Target, an AbrB/MazE/SpoVT family DNA-binding domain-containing protein from Oscillatoriales: MEIRWLADVVVRIPFEDEVIVLGKGVEAIVPETEYFKNAIASGYAEKILTANIRSEATEKEEPIIDGD

Starting antibody Fv: VH: EVQLLQSGAELVRPGALVKLSCKASGFNVFEHEVHWVKQRPEQGLEWFGWISSLMGFIIYDPKFQGKASITADTSSNTAYLQLSSLTSEDTAVYYCAGFDDDTEAMAYWGQGTSVTVSS VL: DVLMTQTPLSLPVSLGDQASISCRSSQSLLNRYGINRLEWYLQKPGQSPKLLIYKASNRASGVPDRFSGSGSGTDFTLKISRVEAEDLGVYYCFQSKYKISTFGGGTKLEIK

Modelled complex:
Amino acid sequence: MEIRWLADVVVRIPFEDEVIVLGKGVEAIVPETEYFKNAIASGYAEKILTANIRSEATEKEEPIIDGD
Amino acid sequence: EVQLLQSGAELVRPGALVKLSCKASGFNVFEHEVHWVKQRPEQGLEWFGWISSLMGFIIYDPKFQGKASITADTSSNTAYLQLSSLTSEDTAVYYCAGFDDDTEAMAYWGQGTSVTVSS
Amino acid sequence: DVLMTQTPLSLPVSLGDQASISCRSSQSLLNRYGINRLEWYLQKPGQSPKLLIYKASNRASGVPDRFSGSGSGTDFTLKISRVEAEDLGVYYCFQSKYKISTFGGGTKLEIK
């Protein structure tokens, strides 16, 4: 899943054999582990919703036929 | 100003257990990583592991698994390192170090605690 | 574990000399954000370690500009343009890219 880190604190998260560094505004693709689910539930991060983006694009279905 | 104040020197027998403390001021133990580092006499630095109280996990170097236990008490703003089944190989200075958000590195260090294991 | 190899083990210098210390890692320290997770620490005699350089080339607060870090991937260098007496001690490189972080073996800077 893709997330955006919202909190002002910088954290490091274990992922496989490396660490992921998250600071305010950083977007990352992360596994759906309890660590990231808890961060989202607590408001430290937010999930980036592809379905919402696709729904908006469908409603704006527009004419961008331009050009091509 | 950040300060990490470590507990006093320990002189202990083989097989004993010791718990070292690292009390922080100007540094929030709940929000920021605390690392532990070992240095045997006349030798280099060895990284043990770290605790993130905010994210709820602890990472250990496998070489110290079963030897060391890292904990924190966020209400007293103190991190701890417990060493068990002590041997002469555990005779060392033990440092705590605090992670800094700007450098993303161990920018703050305690003064070290000397542990001497003597038969 | 990521092996961190420092050379030389001992570096005798005269005051005012340049000094150059090498650190090589067994695996790349360049992370997914394009940042080298390589740090340098100095431990002066009888003191705790102190952060000098982070992210391979950035000086920590209060570190004189005669210290500079360079390199990427697996090969890194710490340079001191003019050694002063306060620079004496043991220099360690450290990687923070991997879950298990590791120090190099250290380089002792001493006056000959």
């Amino acid at each position: 899943m893709e997330i955006r880190w919202l909190a002002d604190v910088v954290v490091r998260i274990p992922f496989e054999d490396e660490v992921i560094v998250l600071g305010k505004g950083v977007e990352a693709i992360v596994p759906e582990t309890e660590y990231f689910k808890n961060a989202i539930a607590s408001g430290y991060a937010e999930k980036i919703l592809t379905a919402n983006i696709r729904s908006e694009a469908t409603e704006k279905e527009e004419p961008i036929i331009d050009g091509d | 100003e950040v300060q990490l104040l470590q507990s006093g020197a320990e002189l202990v027998r083989p097989g004993a257990l010791v718990k070292l403390s690292c009390k922080a001021s100007g540094f929030n133990v709940f929000e920021h990583e605390v690392h532990w580092v070992k240095q045997r006499p006349e030798q280099g630095l060895e990284w043990f592991g770290w605790i993130s109280s905010l994210m709820g996990f602890i990472i250990y170097d496998p070489k110290f698994q079963g030897k060391a236990s890292i904990t924190a008490d966020t209400s007293s703003n103190t991190a701890y390192l417990q060493l068990s089944s002590l041997t002469s190989e555990d005779t060392a200075v033990y440092y705590c170090a605090g992670f800094d958000d700007d450098t993303e590195a161990m920018a703050y260090w305690g003064q070290g605690t000397s542990v001497t294991v003597s038969s | 574990d990521v092996l961190m190899t420092q050379t030389p083990l001992s570096l005798p210098v005269s005051l005012g000399d340049q000094a150059s210390i090498s650190c090589r890692s067994s695996q790349s320290l360049l992370n997914r954000y394009g940042i080298n997770r390589l740090e340098w620490y100095l431990q002066k005699p009888g003191q705790s370690p102190k952060l000098l350089i982070y992210k391979a080339s950035n000086r920590a607060s209060g570190v004189p500009d005669r210290f500079s870090g360079s390199g990427s991937g697996t090969d890194f260098t710490l340079k001191i343009s003019r050694v002063e007496a306060e620079d004496l001690g043991v220099y360690y490189c450290f990687q923070s890219k991997y879950k298990i972080s590791t120090f190099g073996g250290g380089t002792k800077l001493e006056i000959k």

Binder residues are marked HC (heavy chain) or LC (light chain), and unmarked residues are the target's. Numbering is sequential along each chain. All structures and binding outcomes were predicted from modelled interfaces, not measured.

The site centred on Arg12, a strand residue that formed a salt bridge with HC Glu33. HC CDR2 covered a hydrophobic patch running from Trp5, Val11 and Ile13 to the helical Tyr35 and Ala39. HC CDR3 met the loop at Val10, while LC CDR3 lay along Asp17, Glu18 and Val19.

## Step 1: Three charged residues

HC p.Glu33Tyr replaced the salt-bridge partner of Arg12, HC p.Glu104Tyr a residue against Val10, and LC p.Arg32Asp one that grazed Phe15, Glu18 and Ile20. The predicted effect on affinity was strongly detrimental. The variant could not be placed reliably, so no contacts explained the result, though losing the salt bridge was a plausible cause.

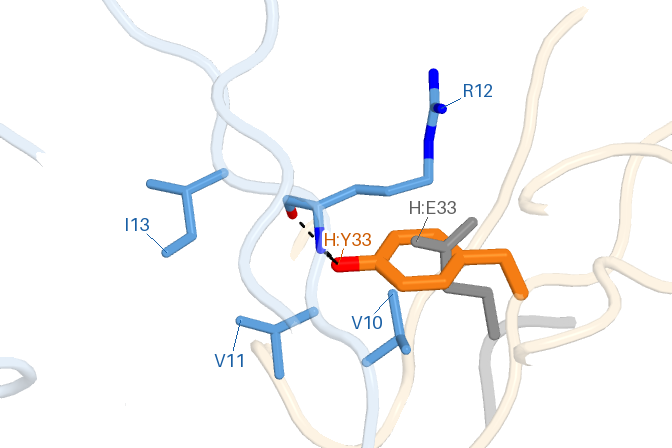
HC p.Glu33Tyr near Val10, Val11, Arg12 and Ile13, with the old side chain gray, the new one orange and target residues blue. Here and below, any dashes link polar atoms that lie close in one sampled model; the description keeps to bonds found in a majority of the models.

## Step 2: LC position 33

LC p.Tyr33Phe removed the hydroxyl from a residue that touched Val21 and hydrogen-bonded to its backbone. Introducing it gave no real shift in predicted binding. The ring settled against Ile20 and Val26, where nonpolar contact may have offset the lost bond. The mutation was not kept.

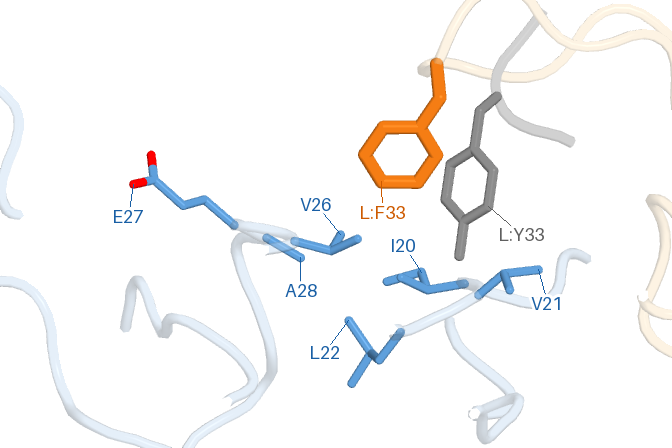
LC p.Tyr33Phe near Ile20, Val21 and Val26.

## Step 3: LC position 100

LC p.Ile100Thr changed a residue with no lasting target contact. Its effect on modelled binding was neutral. Threonine did not engage the target either, which probably explained the indifference, and the starting design remained the baseline.

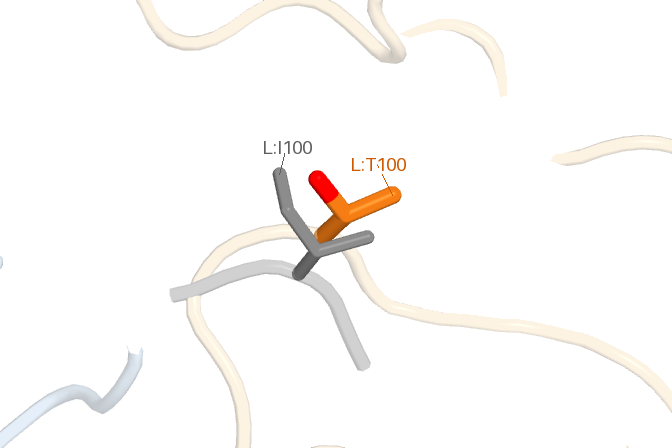
LC p.Ile100Thr, with no target residue close enough to draw.

## Step 4: Arg12 and the hydrophobic patch

HC p.Glu33Met removed the acid paired with Arg12, and LC p.Arg37Phe removed a positive charge near that arginine. HC p.Met55Leu altered the contact with Trp5, Val11, Ile13 and Ala39. The predicted interaction suffered badly.

HC Met33 still touched Arg12 but could not form a salt bridge, a likely cost. HC Leu55 kept the old contacts except Ala39, and LC Phe37 only brushed Gly67.

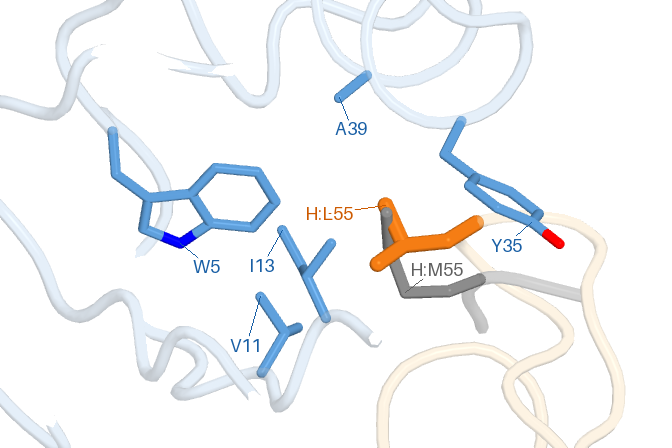
HC p.Met55Leu among Trp5, Val11, Ile13, Tyr35 and Ala39.

## Step 5: HC CDR2 and both CDR3 loops

HC p.Met55Phe changed the same patch residue, HC p.Phe99Leu the ring against Val10 and Arg12, and LC p.Lys97Arg the partner of Glu18 and Val19. The expected effect on affinity was a large loss.

HC Phe55 traded Ala39 for Tyr35, and HC Leu99 lost Val10. LC Arg97 retained the salt bridge and backbone bond but no longer packed against Glu18. Poorer packing at two places may have contributed.

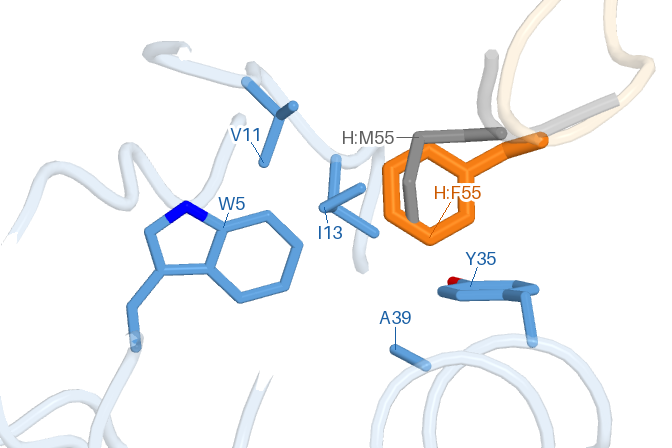
HC p.Met55Phe among Trp5, Val11, Ile13, Tyr35 and Ala39.

## Step 6: LC aromatics

LC p.Tyr33Phe, at the Val21 contact, was combined with LC p.Arg37Tyr, near Arg12, and LC p.Tyr98Phe, against Asp17 and Glu18. Together they brought an improvement in predicted binding, and all three entered the baseline.

LC Phe33 had no stable contact, LC Tyr37 grazed Val21, and LC Phe98 kept both neighbours. The HC Gly56 backbone gained a hydrogen bond to Tyr35. Relief of repulsion between LC Arg37 and Arg12 was a reasonable but untested explanation. If so, other changes had outweighed that relief in step 4.

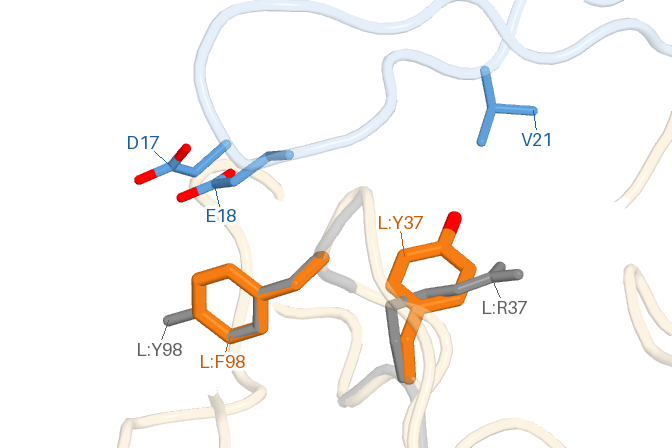
LC p.Tyr98Phe and LC p.Arg37Tyr with Asp17, Glu18 and Val21, the old binder overlaid on the new pose.

## Step 7: Replacing three rings

HC p.Phe57Ile changed the ring on Ile13, Pro14 and Tyr35, HC p.Phe99Asp the one on Val10 and Arg12, and LC p.Tyr37Lys the one grazing Val21. Their effect on computed binding was detrimental.

HC Asp99 gained a salt bridge to Arg12 but lost Val10, and HC Ile57 held only Pro14. LC Lys37 still grazed Val21, while LC Ser96 lost its backbone bond to Arg12. The extra ion pair apparently could not repay the lost packing and the restored LC positive charge.

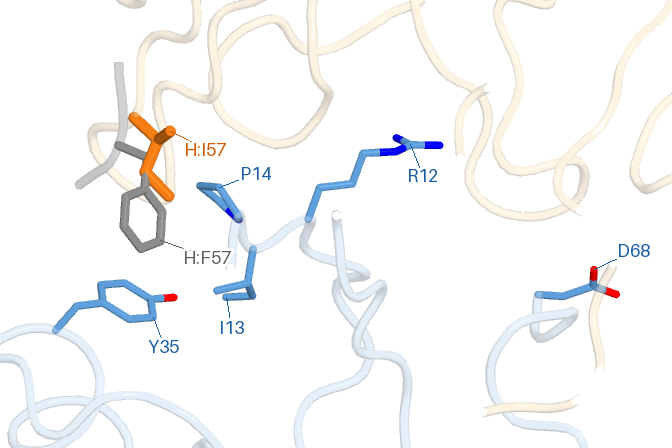
HC p.Phe57Ile near Arg12, Ile13, Pro14 and Tyr35.

## Step 8: LC position 100 revisited

LC p.Ile100Thr was tried on the newer baseline, where the isoleucine still lacked a regular partner. The predicted interaction was essentially unaffected, and the mutation was dropped. Threonine also stayed clear of the target. The bond from HC Gly56 to Tyr35 disappeared, suggesting that it mattered little.

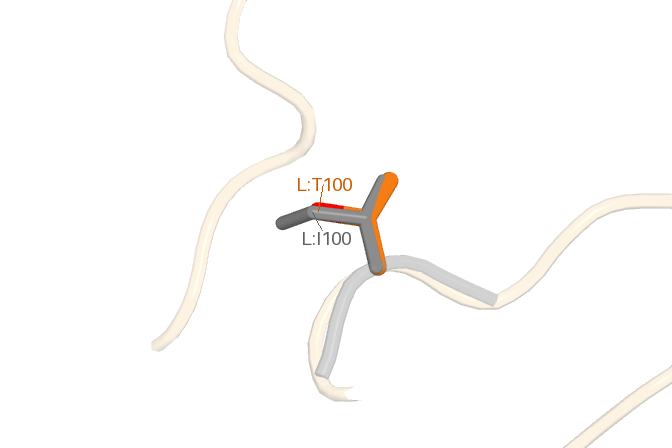
LC p.Ile100Thr, the old binder overlaid on the new pose, with no target residue in drawing range.

## Step 9: LC position 32

LC p.Arg32Lys preserved the charge of a residue that by now had no consistent contact. No effect on affinity was expected from the model. Lysine found no partner either, as might be anticipated at a peripheral position, and the baseline stood.

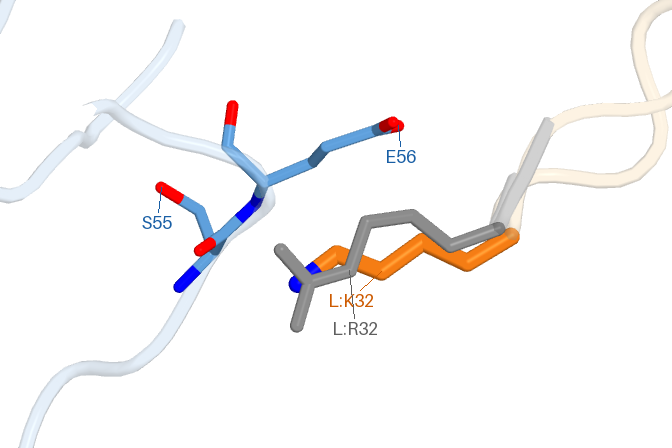
LC p.Arg32Lys with Ser55 and Glu56, the old binder overlaid on the new pose.

## Step 10: HC position 55

HC p.Met55Leu, this time alone, changed a residue lying against Trp5, Val11, Ile13 and Phe36. Introducing it improved predicted binding, and it joined the baseline.

Leucine kept Trp5, Val11 and Phe36. HC Leu54 gained Trp5, and HC Phe30 and HC Glu31 reached Tyr44, although contacts with Tyr35 and between HC Trp50 and Arg12 were lost. The branched, less flexible side chain may have seated the neighbouring loops better. The loss in step 4 therefore probably arose from the accompanying mutations.

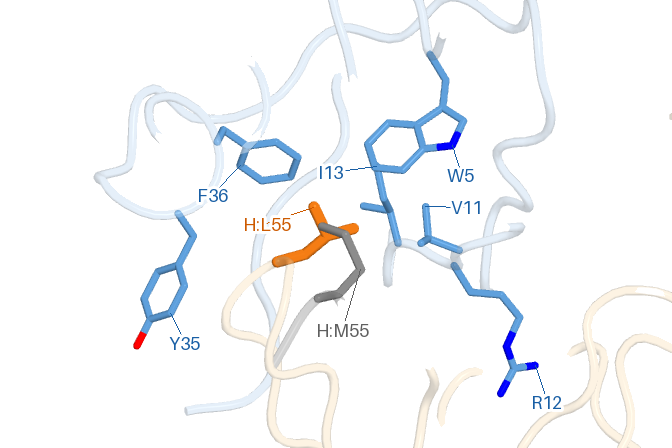
HC p.Met55Leu among Trp5, Val11, Ile13 and Phe36.

## Step 11: Both CDR3 loops

HC p.Asp100Gly changed a residue with no persistent contact, and HC p.Asp101Thr one that touched Val9 and Val10 and bonded to the Val10 backbone. LC p.Phe98Tyr restored a hydroxyl beside Asp17 and Glu18. The modelled interaction suffered severely.

The pose shifted, neither new HC residue held the target, and LC Tyr98 kept only Glu18. HC CDR1 also lost contacts with Tyr44. Removing the backbone bond and loosening the loop with glycine could both have contributed.

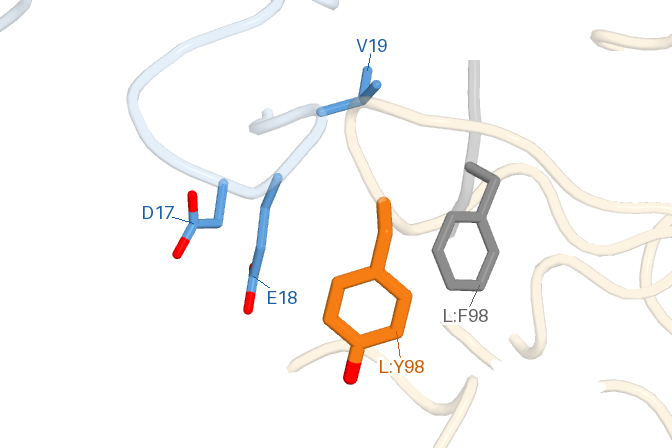
LC p.Phe98Tyr beside Asp17, Glu18 and Val19.

## Step 12: Both CDR1 loops

HC p.Phe30Leu altered a Tyr44 contact, HC p.Glu33Asp shortened the acid paired with Arg12, and LC p.Tyr37Leu replaced the ring skimming Val21. The predicted effect on affinity was highly detrimental.

Neither leucine engaged the target, and HC Asp33 scarcely reached Arg12, forming no salt bridge. Negative charge seemed insufficient there without glutamate's extra methylene, though the mutation was not tested alone.

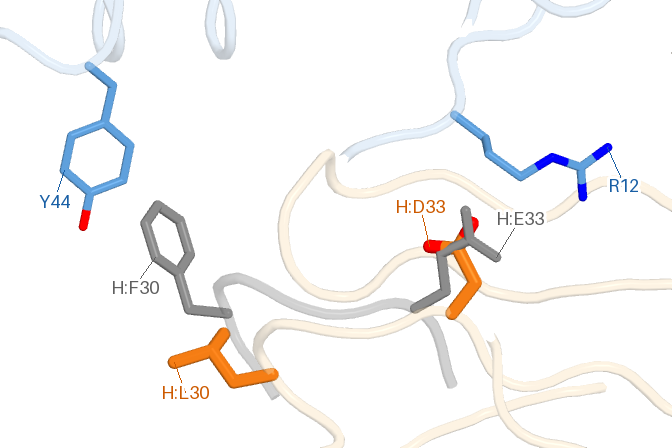
HC p.Glu33Asp and HC p.Phe30Leu with Arg12 and Tyr44.

## Step 13: HC position 101

HC p.Asp101Met replaced the acid that lay against Val9 and Val10 and bonded to the Val10 backbone. This single mutation produced a steep decline in predicted binding.

Methionine touched both valines but lost the hydrogen bond, and HC CDR2 lost contacts with Trp5, Ile13 and Phe36. Despite its nonpolar side chains, this target loop appeared to need a polar partner for its backbone.

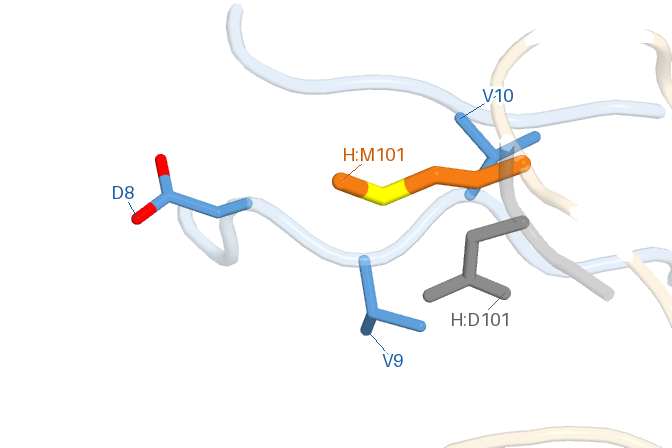
HC p.Asp101Met beside Asp8, Val9 and Val10.

## Step 14: Two hydroxyls and a methyl

HC p.Phe30Tyr modified the ring on Tyr44, HC p.Gly56Ala a residue just touching Tyr35, and LC p.Phe98Tyr the ring on Asp17 and Glu18. Their effect on computed binding was strongly detrimental.

HC Tyr30 only brushed Tyr44, HC Ala56 grazed Tyr35 and Asp68, and LC Tyr98 kept both partners. HC Leu55 and HC Phe57 lost Phe36, so these small additions may have unseated the heavy chain from the patch.

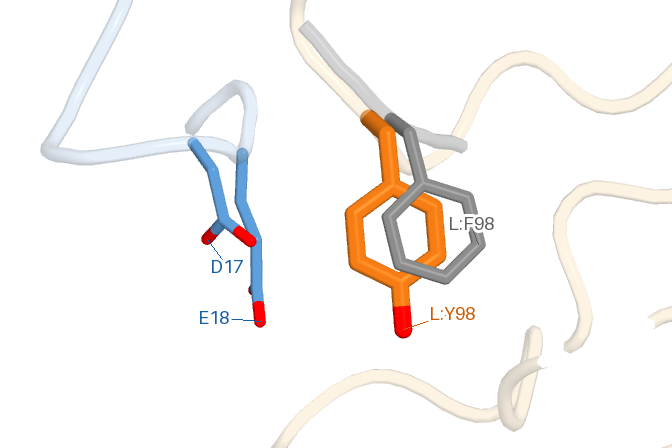
LC p.Phe98Tyr beside Asp17 and Glu18.

## Step 15: The interface rim

HC p.Gly56Leu, HC p.Ile58Thr and LC p.Tyr37Leu changed residues in light contact with Tyr35, Asp68 and Val21, respectively. The predicted interaction suffered greatly.

HC Leu56 skimmed Tyr35 and Asn38, while the other two had no lasting contact. As in step 14, HC Leu55 and HC Phe57 lost Phe36, hinting that glycine allowed a loop shape that side chains disturbed.

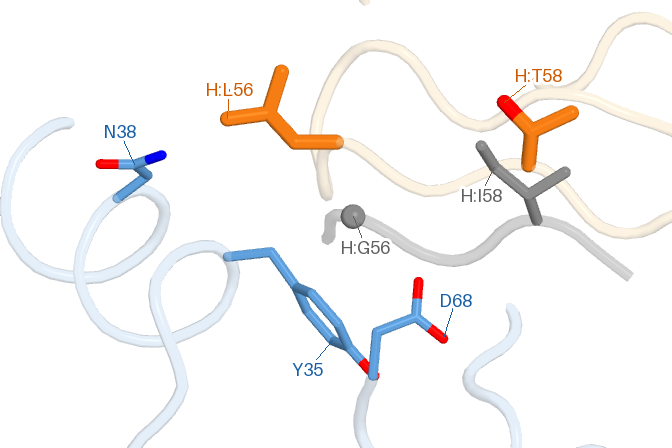
HC p.Gly56Leu and HC p.Ile58Thr with Tyr35, Asn38 and Asp68.

## Step 16: Around Pro14

HC p.Trp50Tyr changed a ring grazing Arg12, Pro14 and Val19, and HC p.Ile58Arg a residue grazing Asp68. LC p.Lys99Ile replaced a lysine that touched Pro14 and Asp17 and bonded to the Glu16 and Asp17 backbones. The expected effect on affinity was a large loss.

HC Tyr50 brushed only Arg12, and HC Arg58 found no partner. LC Ile99 added Glu18 to the old packing and kept the Asp17 bond, but lost the Glu16 bond, possibly part of the cost.

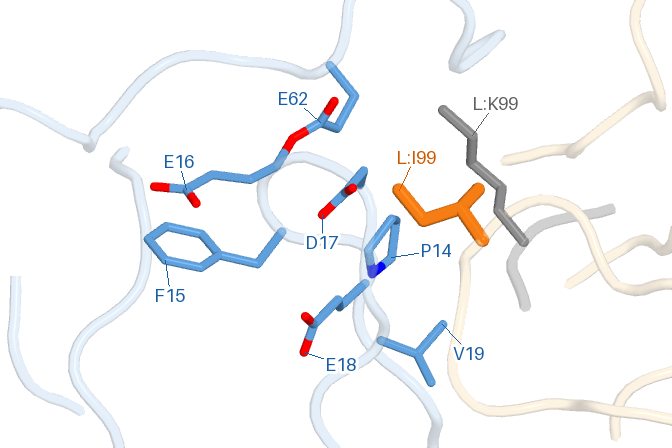
LC p.Lys99Ile near Pro14, Glu16, Asp17 and Glu18.

## Step 17: HC position 31 and two reversions

HC p.Glu31Leu replaced a residue that touched Val9 and hydrogen-bonded to Tyr44. HC p.Leu55Met reverted the contact with Trp5, Val11 and Phe36, and LC p.Phe98Tyr that with Asp17 and Glu18. Introducing them gave a decline in predicted binding.

HC Leu31 lost Tyr44 and only skimmed Val9, HC Met55 regained Ile13, and LC Tyr98 kept its partners. HC Phe30 left Tyr44 and HC Leu54 left Trp5, apparently undoing the gains of step 10.

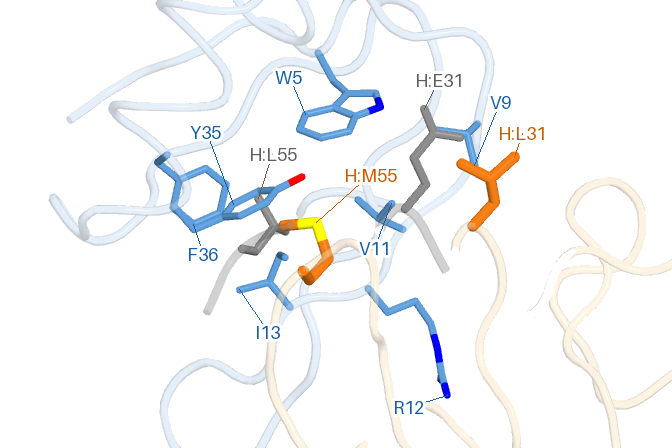
HC p.Leu55Met and HC p.Glu31Leu with Trp5, Val9, Val11, Ile13 and Phe36.

## What the predictions favored

The best design, from step 10: VH: EVQLLQSGAELVRPGALVKLSCKASGFNVFEHEVHWVKQRPEQGLEWFGWISSLLGFIIYDPKFQGKASITADTSSNTAYLQLSSLTSEDTAVYYCAGFDDDTEAMAYWGQGTSVTVSS VL: DVLMTQTPLSLPVSLGDQASISCRSSQSLLNRFGINYLEWYLQKPGQSPKLLIYKASNRASGVPDRFSGSGSGTDFTLKISRVEAEDLGVYYCFQSKFKISTFGGGTKLEIK

It carried HC p.Met55Leu, LC p.Tyr33Phe, LC p.Arg37Tyr and LC p.Tyr98Phe. Its interface was modelled with confidence, and its predicted binding was far better than that of the starting design.

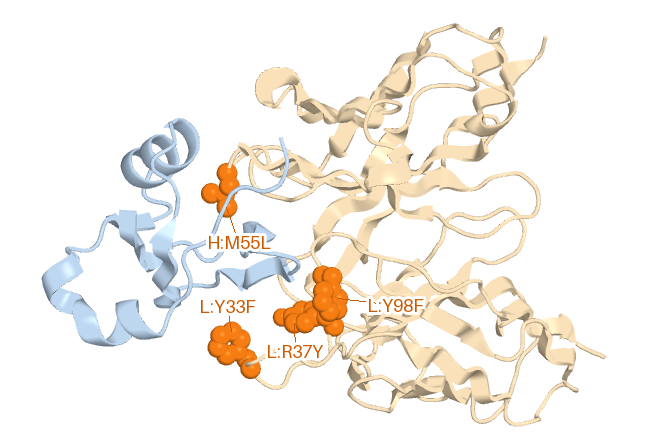
The final complex, with the target pale blue, the binder pale orange and side chains that differ from the start as orange spheres.

The clearest preferences, each isolated by a single mutation, were HC Asp101 for the Val10 backbone and HC Leu55 for the hydrophobic patch.

Less directly, the predictions favored a long acid at HC 33 for Arg12, phenylalanine at HC 57 and HC 99 for packing, and glycine at HC 56. HC Phe30 and HC Glu31 held Tyr44. In the light chain, LC Lys97 and LC Lys99 bonded along Glu16 to Val19 on either side of LC Phe98, and an uncharged aromatic appeared to suit LC 37. The mutations tried alone at LC 32, LC 33 and LC 100 made little difference.

The predictions argued against placing positive charge near Arg12, shrinking the aromatic contacts, or trading a hydrogen bond from HC Asp101 or LC Lys99 for nonpolar bulk.